The target was the RelE-like cytotoxic translational repressor of a bacterial toxin-antitoxin stability system.

Target sequence: MAYTSTVKYAPMSLVEMPEFTERAEELLSEEQCYELLTHIAQNPECGDVMPGTGGVRKLRWALAGKGKRGGARVIYYYHDRHMPILLITMYPKSAKRDLSQAEKNELKKLMPVLVTTYKSRRRGER

Starting nanobody, numbered sequentially along the chain: QVQLVESGGGLVQAGGSLRLSCAASGSILIILQRGWYRQAPGKQRELVAAIDYEGIITYADSVKGRFTLSRDNAKNTVYLQMNSLKPEDTAVYYCNVEAANEYWGQGTQVTVSS

Modelled complex:
Amino acid sequence: MAYTSTVKYAPMSLVEMPEFTERAEELLSEEQCYELLTHIAQNPECGDVMPGTGGVRKLRWALAGKGKRGGARVIYYYHDRHMPILLITMYPKSAKRDLSQAEKNELKKLMPVLVTTYKSRRRGER
Amino acid sequence: QVQLVESGGGLVQAGGSLRLSCAASGSILIILQRGWYRQAPGKQRELVAAIDYEGIITYADSVKGRFTLSRDNAKNTVYLQMNSLKPEDTAVYYCNVEAANEYWGQGTQVTVSS
């Protein structure tokens, strides 16, 4: 059954993992970071789900003034409207880095744990 | 492989200060919690201070107001600033990282003389 669409108009809360914060400070101005975070908060499903990660998404993001090599990849997790979006990491396209299989396995292991832990905190469960 | 390296322990007089450092080597995408535990001779290891992924810091009651946990994401390091040290703070201090696996440092001795 459908949920109310009024919830869809509010931007999602975000939590930045330390790795994301560090990479974003290296790659983005304050204004550019604000633009990126606003986009994700308003469009939580904008990135593609990466297979083997338990639902982690990769967003392709253009970096101003970089030409065809001036893109970035933003790795984030969106579960549902009851949990903030987790901003995991970010890297430039020019590094040609993809997550290793070990990193994908870590994400697959941790996403259910983070969901369970977050929901327990909100319901007073520990 | 992830390794944790503690530094900054030593001998100090009561009322003094020490700053512990814990650098993590290797890549960890998500750290659920990281911080410091301590173990005095004949006692169980106890939490001293930890910071979770949301930035919430928890302190043991016995150190609140005297110890400050901080982190430097660029250096992948956490710090424990220990002020107003007491002989009761004498222990081996262990760095801990809780992630997909749990990681521990080898420990650094802190000795507070009266």
């Amino acid at each position: 059954m459908a949920y109310t669409s009024t919830v869809k108009y509010a931007p999602m809360s975000l939590v930045e993992m330390p790795e994301f914060t560090e990479r974003a400070e290296e790659l983005l101005s304050e204004e550019q970071c604000y633009e990126l975070l606003t986009h994700i908060a308003q469009n939580p499903e904008c990135g593609d789900v990466m297979p083997g990660t338990g639902g982690v998404r990769k967003l392709r993001w253009a970096l101003a003034g970089k030409g065809k090599r001036g893109g970035a990849r933003v790795i984030y997790y969106y579960h549902d409207r009851h949990m903030p979006i987790l901003l995991i990491t970010m890297y430039p396209k020019s590094a040609k880095r993809d997550l290793s299989q070990a990193e994908k396995n870590e994400l697959k292991k941790l996403m259910p744990v983070l969901v369970t832990t977050y929901k327990s905190r909100r319901r007073g469960e520990r | 492989q992830v390794q944790l390296v503690e530094s900054g322990g030593g001998l100090v007089q009561a009322g003094g200060s020490l700053r512990l450092s814990c650098a993590a080597s290797g890549s960890i995408l998500i750290i659920l919690q990281r911080g410091w535990y301590r173990q005095a001779p004949g006692k169980q290891r106890e939490l001293v201070a930890a910071i979770d992924y949301e930035g919430i810091i928890t302190y043991a009651d016995s150190v609140k107001g005297r110890f400050t946990l901080s982190r430097d994401n660029a250096k992948n390091t956490v710090y424990l600033q220990m002020n107003s040290l007491k002989p009761e703070d004498t222990a081996v201090y262990y760095c801990n990282v809780e992630a997909a696996n749990e990681y521990w440092g080898q420990g650094t001795q802190v000795t507070v003389s009266s």

All structures and binding outcomes described here were computed, and none was measured.

The first mutant, A99F+A100I, was far less likely to bind than the starting design, by the model. In the nanobody's CDR3, Ala99 had grazed target Leu110, while Ala100 had rested on Glu106 and Leu110 and hydrogen bonded through its backbone to Lys109. The mutant could not be placed reliably, perhaps because of crowding, and the starting design remained the baseline.

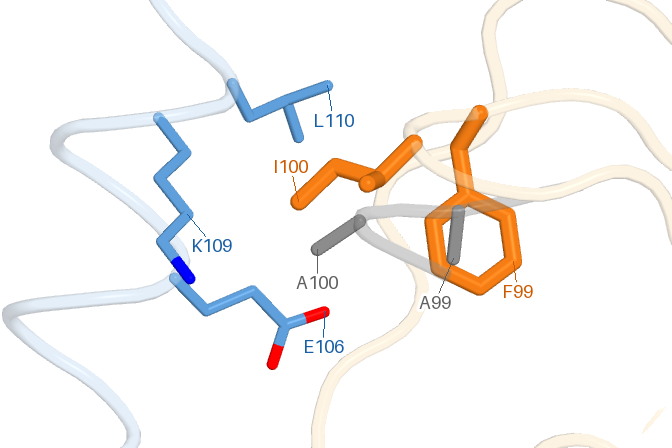
A99F+A100I near target Glu106, Lys109 and Leu110, with old side chains gray, new ones orange and target residues blue. In every panel, a dashed line is a polar contact in that particular model; only those that persist from model to model count as bonds in the text.

A100Y was predicted to improve binding and became the baseline. Tyr100 lacked the backbone hydrogen bond and the Leu110 contact but lay against target Glu106 and Lys109, whose long side chains can support an aromatic ring. In CDR1, Ser27 gained a hydrogen bond to target Glu19, so the benefit may not have been purely local.

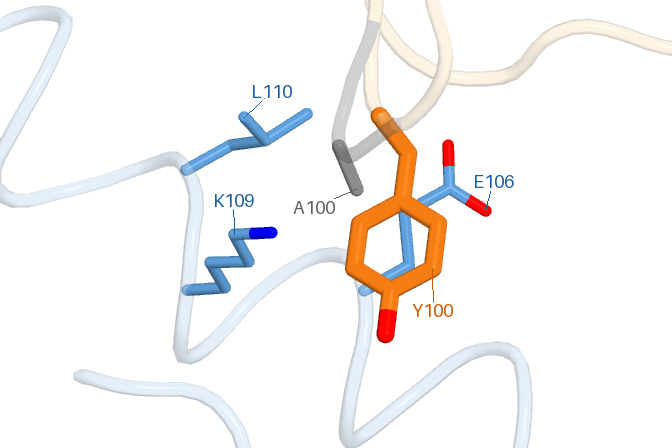
A100Y beside target Glu106, Lys109 and Leu110.

Predicted binding was reduced by I30T+I31V in CDR1. Ile30 had occupied a hydrophobic patch formed by target Met17, Ile88, Leu107, Leu110 and Met111, and Thr30 lost Ile88 and Leu107. Val31 preserved the contact with target Pro18, making the smaller, polar threonine the likelier cause.

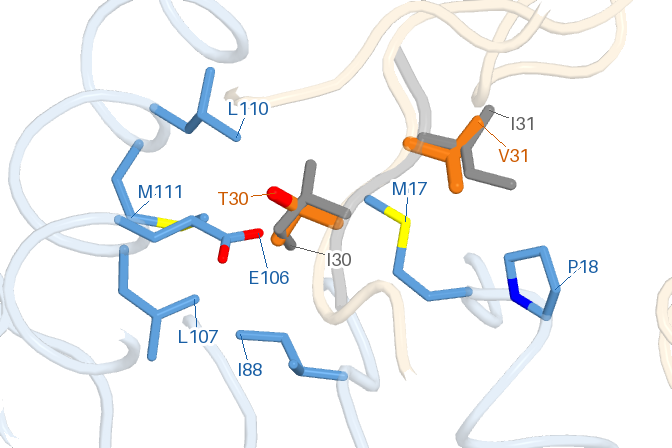
I30T+I31V with target Met17, Pro18, Ile88, Leu107, Leu110 and Met111.

With I30V+E54L, predicted binding was improved, and both substitutions were carried forward. Val30 stayed in the hydrophobic patch, exchanging target Leu107 and Met111 for Leu114. In CDR2, Leu54 replaced a salt bridge to target Arg121 with packing against that residue and kept the contact with Tyr118. The salt bridge was apparently dispensable, although neither substitution could be credited alone.

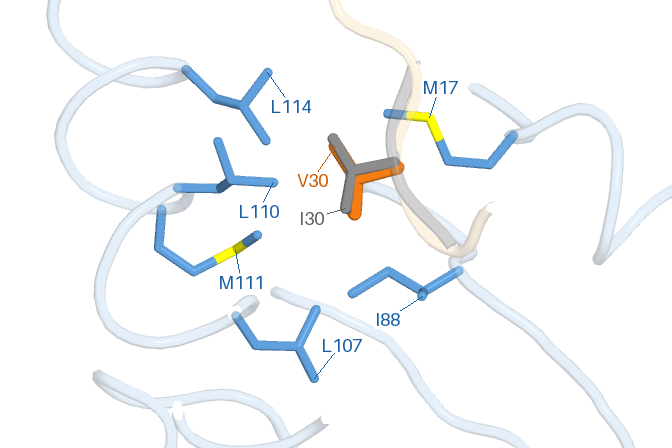
I30V among target Met17, Ile88, Leu107, Leu110, Met111 and Leu114.

L29Y+D52S was predicted to impair binding severely. Leu29 in CDR1 had fitted against target Thr89, Glu103 and Leu107, and Asp52 in CDR2 had formed a salt bridge with Arg121. No dependable binding mode emerged, which could reflect the bulky ring, the lost charge or both.

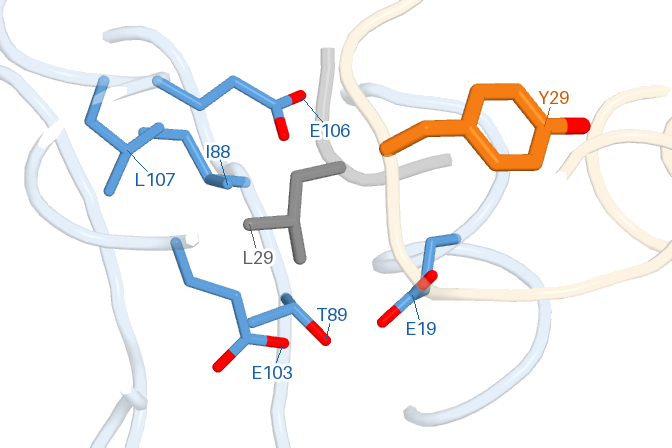
L29Y laid onto the earlier design's pose, near target Thr89, Glu103 and Leu107.

The conservative substitution L29I also reduced predicted binding. Ile29 kept target Glu103 and Leu107 but lost Thr89, and the backbone of neighbouring Ile28 no longer hydrogen bonded to target Glu19. Since leucine and isoleucine differ in branching rather than size, this site appeared to be sensitive to shape.

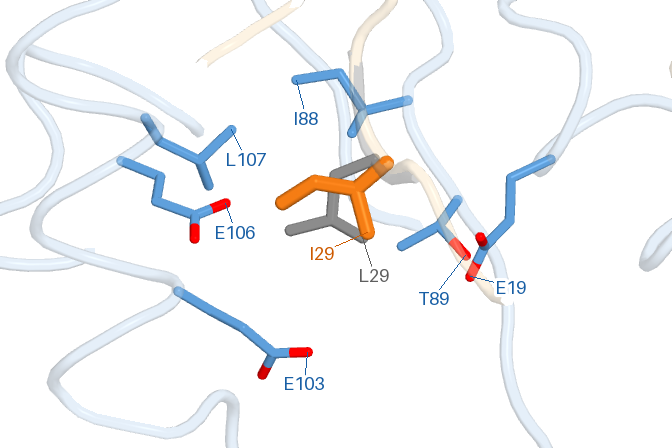
L29I with target Glu19, Thr89, Glu103 and Leu107.

The CDR2 mutant Y53E+I56V was less likely to bind than the baseline, by the model. Tyr53 had covered target Met17, Leu86, Leu114 and Thr117 and hydrogen bonded to the Leu114 backbone. Glu53 retained only packing on Leu114, and Val56 scarcely reached target Arg121, against which Ile56 had rested. A carboxylate probably suited this largely nonpolar surface poorly.

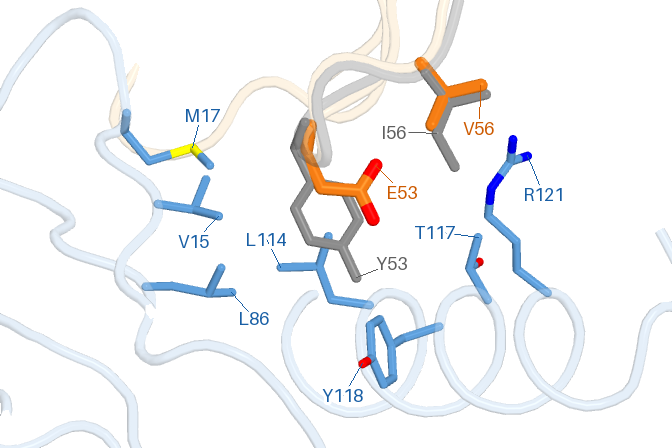
Y53E+I56V with target Met17, Leu86, Leu114, Thr117 and Arg121.

For Y53K+L54Y, predicted binding was greatly reduced. The mutant had no well-defined position on the target, so new contacts could not be assigned. Lysine brought a charge to the nonpolar site of Tyr53, and tyrosine may have fitted badly where Leu54 had met target Tyr118 and Arg121.

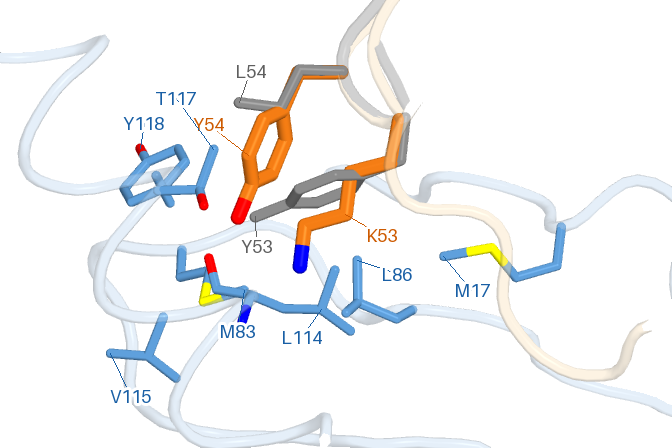
Y53K+L54Y laid onto the earlier design's pose, near target Met17, Leu86, Leu114 and Tyr118.

L32E+Y53I was likewise predicted to impair binding substantially. Leu32 in CDR1 had touched target Val113 and Leu114, whereas Glu32 sat against Leu110 and Leu114, where its charge was probably costly. Ile53 kept target Met17, Leu86 and Leu114 but lost Thr117 and the hydrogen bond, suggesting that hydrophobicity alone did not replace tyrosine.

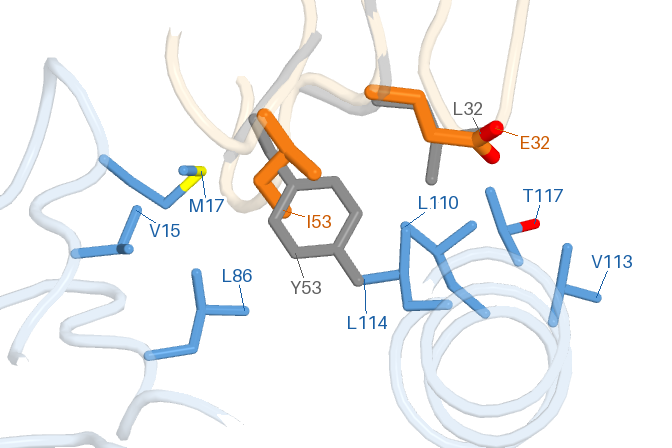
L32E+Y53I with target Met17, Leu86, Leu110, Val113, Leu114 and Thr117.

L32F+I56Y left predicted binding essentially unchanged and was not adopted. Phe32 kept target Leu114 but lost Val113, while Tyr56 retained Arg121 and added packing and a hydrogen bond with Glu125. Either both rings were simply tolerated, or a loss offset a gain.

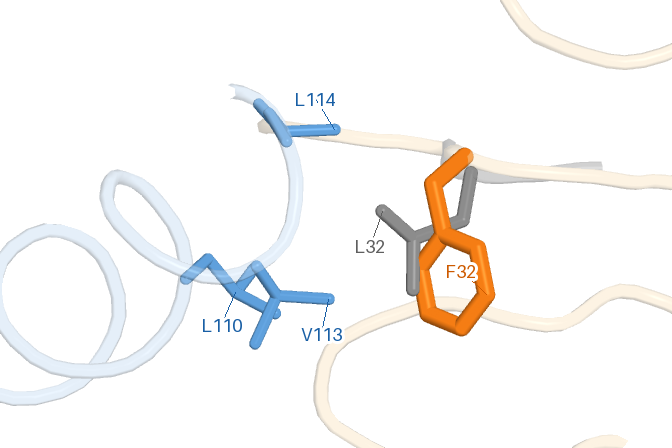
L32F beside target Leu110, Val113 and Leu114.

I28F+L54V lowered the modelled likelihood of binding. The backbone hydrogen bond from position 28 to target Glu19 gave way to a glancing contact, and the shorter Val54 reached Tyr118 but no longer Arg121. Either loss could have contributed.

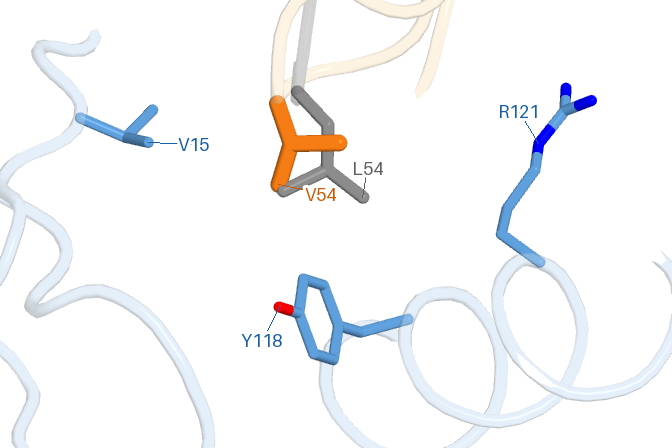
L54V with target Val15, Tyr118 and Arg121.

The CDR1 pair I31V+R34M was predicted to improve binding and formed the new baseline. Val31 lay on target Pro18 as Ile31 had, and Met34 made no consistent contact where Arg34 had only brushed Pro18. These contacts did not explain the gain. Elsewhere, Ile28 lost its hydrogen bond, but framework residues Asn73 and Ala74 engaged target Thr21 and Asn76 met Pro18, perhaps reflecting a small shift of the nanobody.

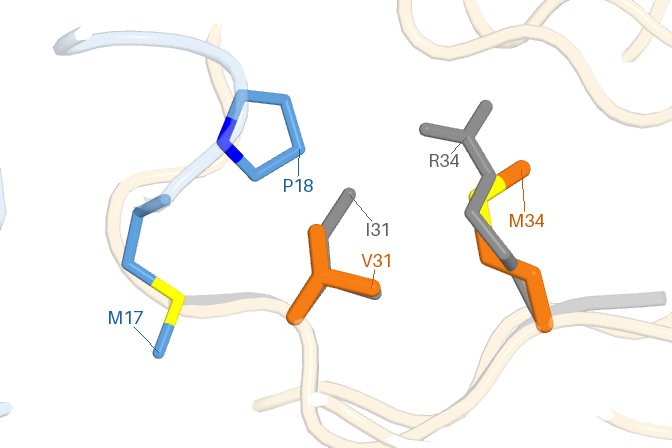
I31V+R34M near target Met17 and Pro18.

V30T+L54Y was much less likely to bind, by the model. Thr30 kept target Leu110 and Leu114 but lost Met17, while Tyr54 kept Tyr118 and Arg121 but lost the Pro84 contact that Leu54 made in this baseline. Threonine is close to valine in shape, which pointed to polarity as a problem at position 30. Both residues had appeared in earlier unfavourable pairs, but neither was tested alone.

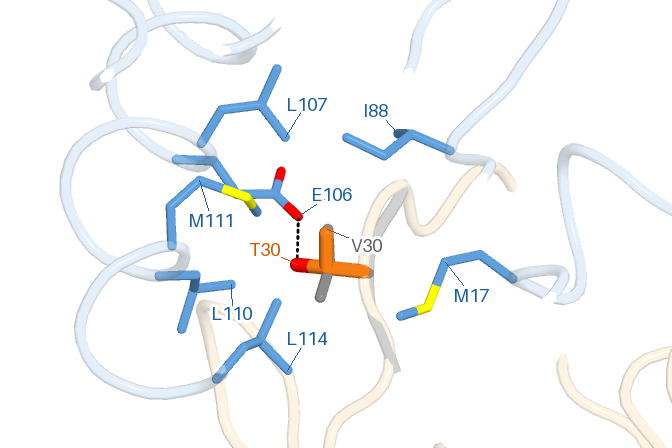
V30T with target Met17, Ile88, Leu110 and Leu114.

Predicted binding was reduced by V31N. Val31 had packed against target Pro18, whereas Asn31 only skimmed Met17 and Pro18. The nonpolar proline ring was probably better matched by an aliphatic side chain than by an amide.

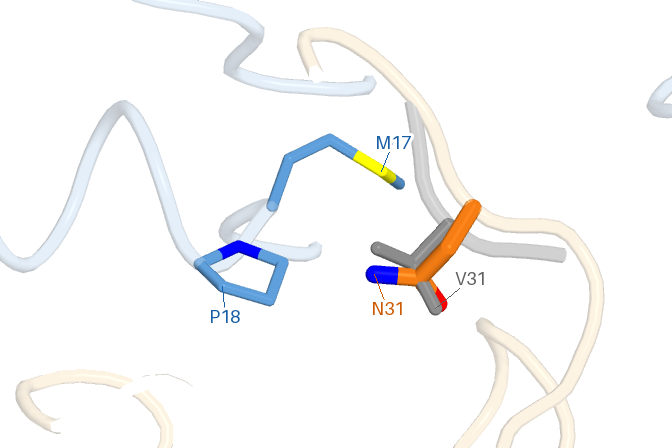
V31N beside target Met17 and Pro18.

L29I+T58F was predicted to impair binding. Ile29 held target Glu103, Glu106 and Leu107 but lost Ile88 and Thr89, echoing the effect of L29I alone. In CDR2, Phe58 made fuller contact with target Arg121 than Thr58 had, but any benefit was insufficient to compensate.

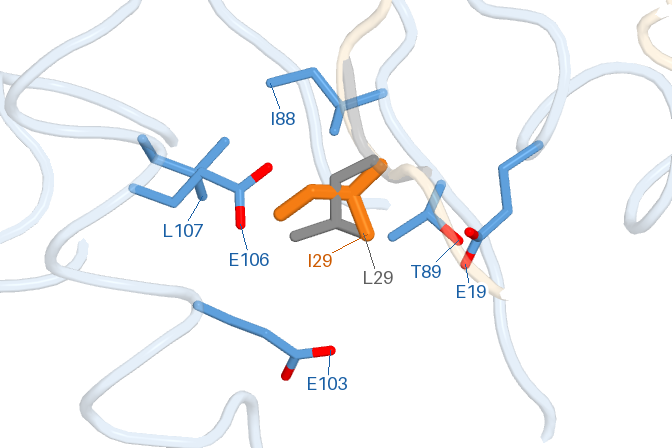
L29I with target Ile88, Thr89, Glu103, Glu106 and Leu107.

With L54I+I56V, predicted binding was about the same, and the baseline was kept. Ile54 lost target Pro84 but, unlike the earlier valine, still reached both Tyr118 and Arg121. Val56 also stayed on Arg121, so this edge of the interface seemed to tolerate modest aliphatic changes.

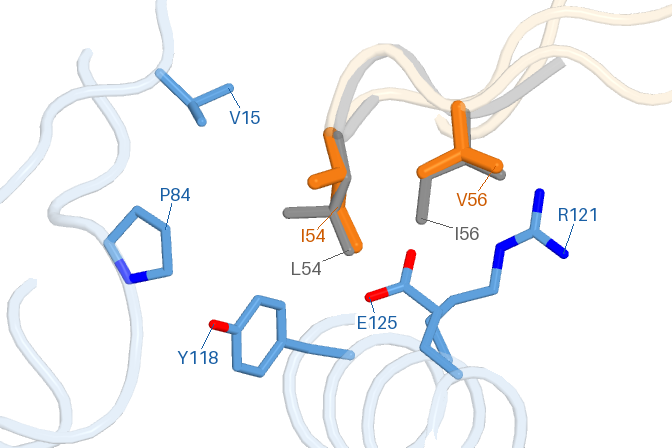
L54I+I56V with target Pro84, Tyr118 and Arg121.

Y100F made no appreciable difference to predicted binding and was not retained. Phe100 lay against target Glu106, Lys109 and Leu110, just as Tyr100 did in this baseline. The ring therefore seemed to matter more than its hydroxyl.

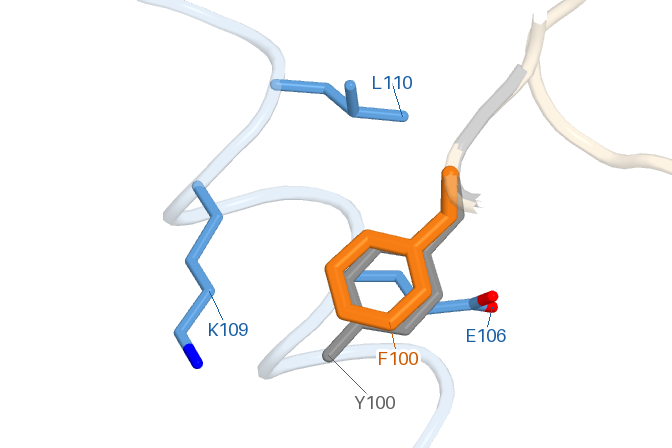
Y100F beside target Glu106, Lys109 and Leu110.

The best design overall carried I30V+I31V+R34M+E54L+A100Y. It had a confidently modelled interface and was predicted to bind far better than the starting nanobody.

Final sequence: QVQLVESGGGLVQAGGSLRLSCAASGSILVVLQMGWYRQAPGKQRELVAAIDYLGIITYADSVKGRFTLSRDNAKNTVYLQMNSLKPEDTAVYYCNVEAYNEYWGQGTQVTVSS

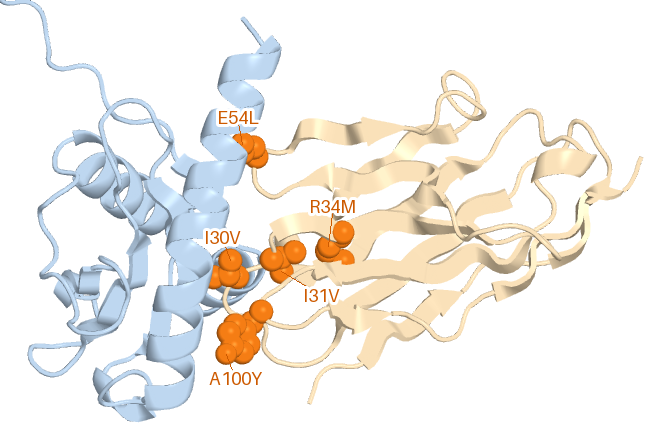
The final complex, with the target pale blue, the nanobody pale orange and side chains that differ from the start as orange spheres.

Taken together, the predictions favoured a binder that covered the target's hydrophobic surface around Met17, Leu107, Leu110 and Leu114 with closely fitting nonpolar side chains. In CDR1, this meant leucine at position 29 to reach target Ile88 and Thr89, small aliphatic residues at 30 and 31, and a hydrophobic residue at 32. In CDR2, the favoured arrangement was tyrosine at 53, providing both packing and a hydrogen bond, and leucine or isoleucine at 54 against target Tyr118 and Arg121. Asp52 kept its salt bridge to Arg121, although its contribution was never isolated. In CDR3, either tyrosine or phenylalanine suited position 100.

The predictions argued against isoleucine at 29 and asparagine at 31. On the weaker evidence of paired substitutions, they also disfavoured threonine at 30, charge at 32 or 53, isoleucine at 53, valine at 54, and aromatic rings at 28, 29, 54 or 99.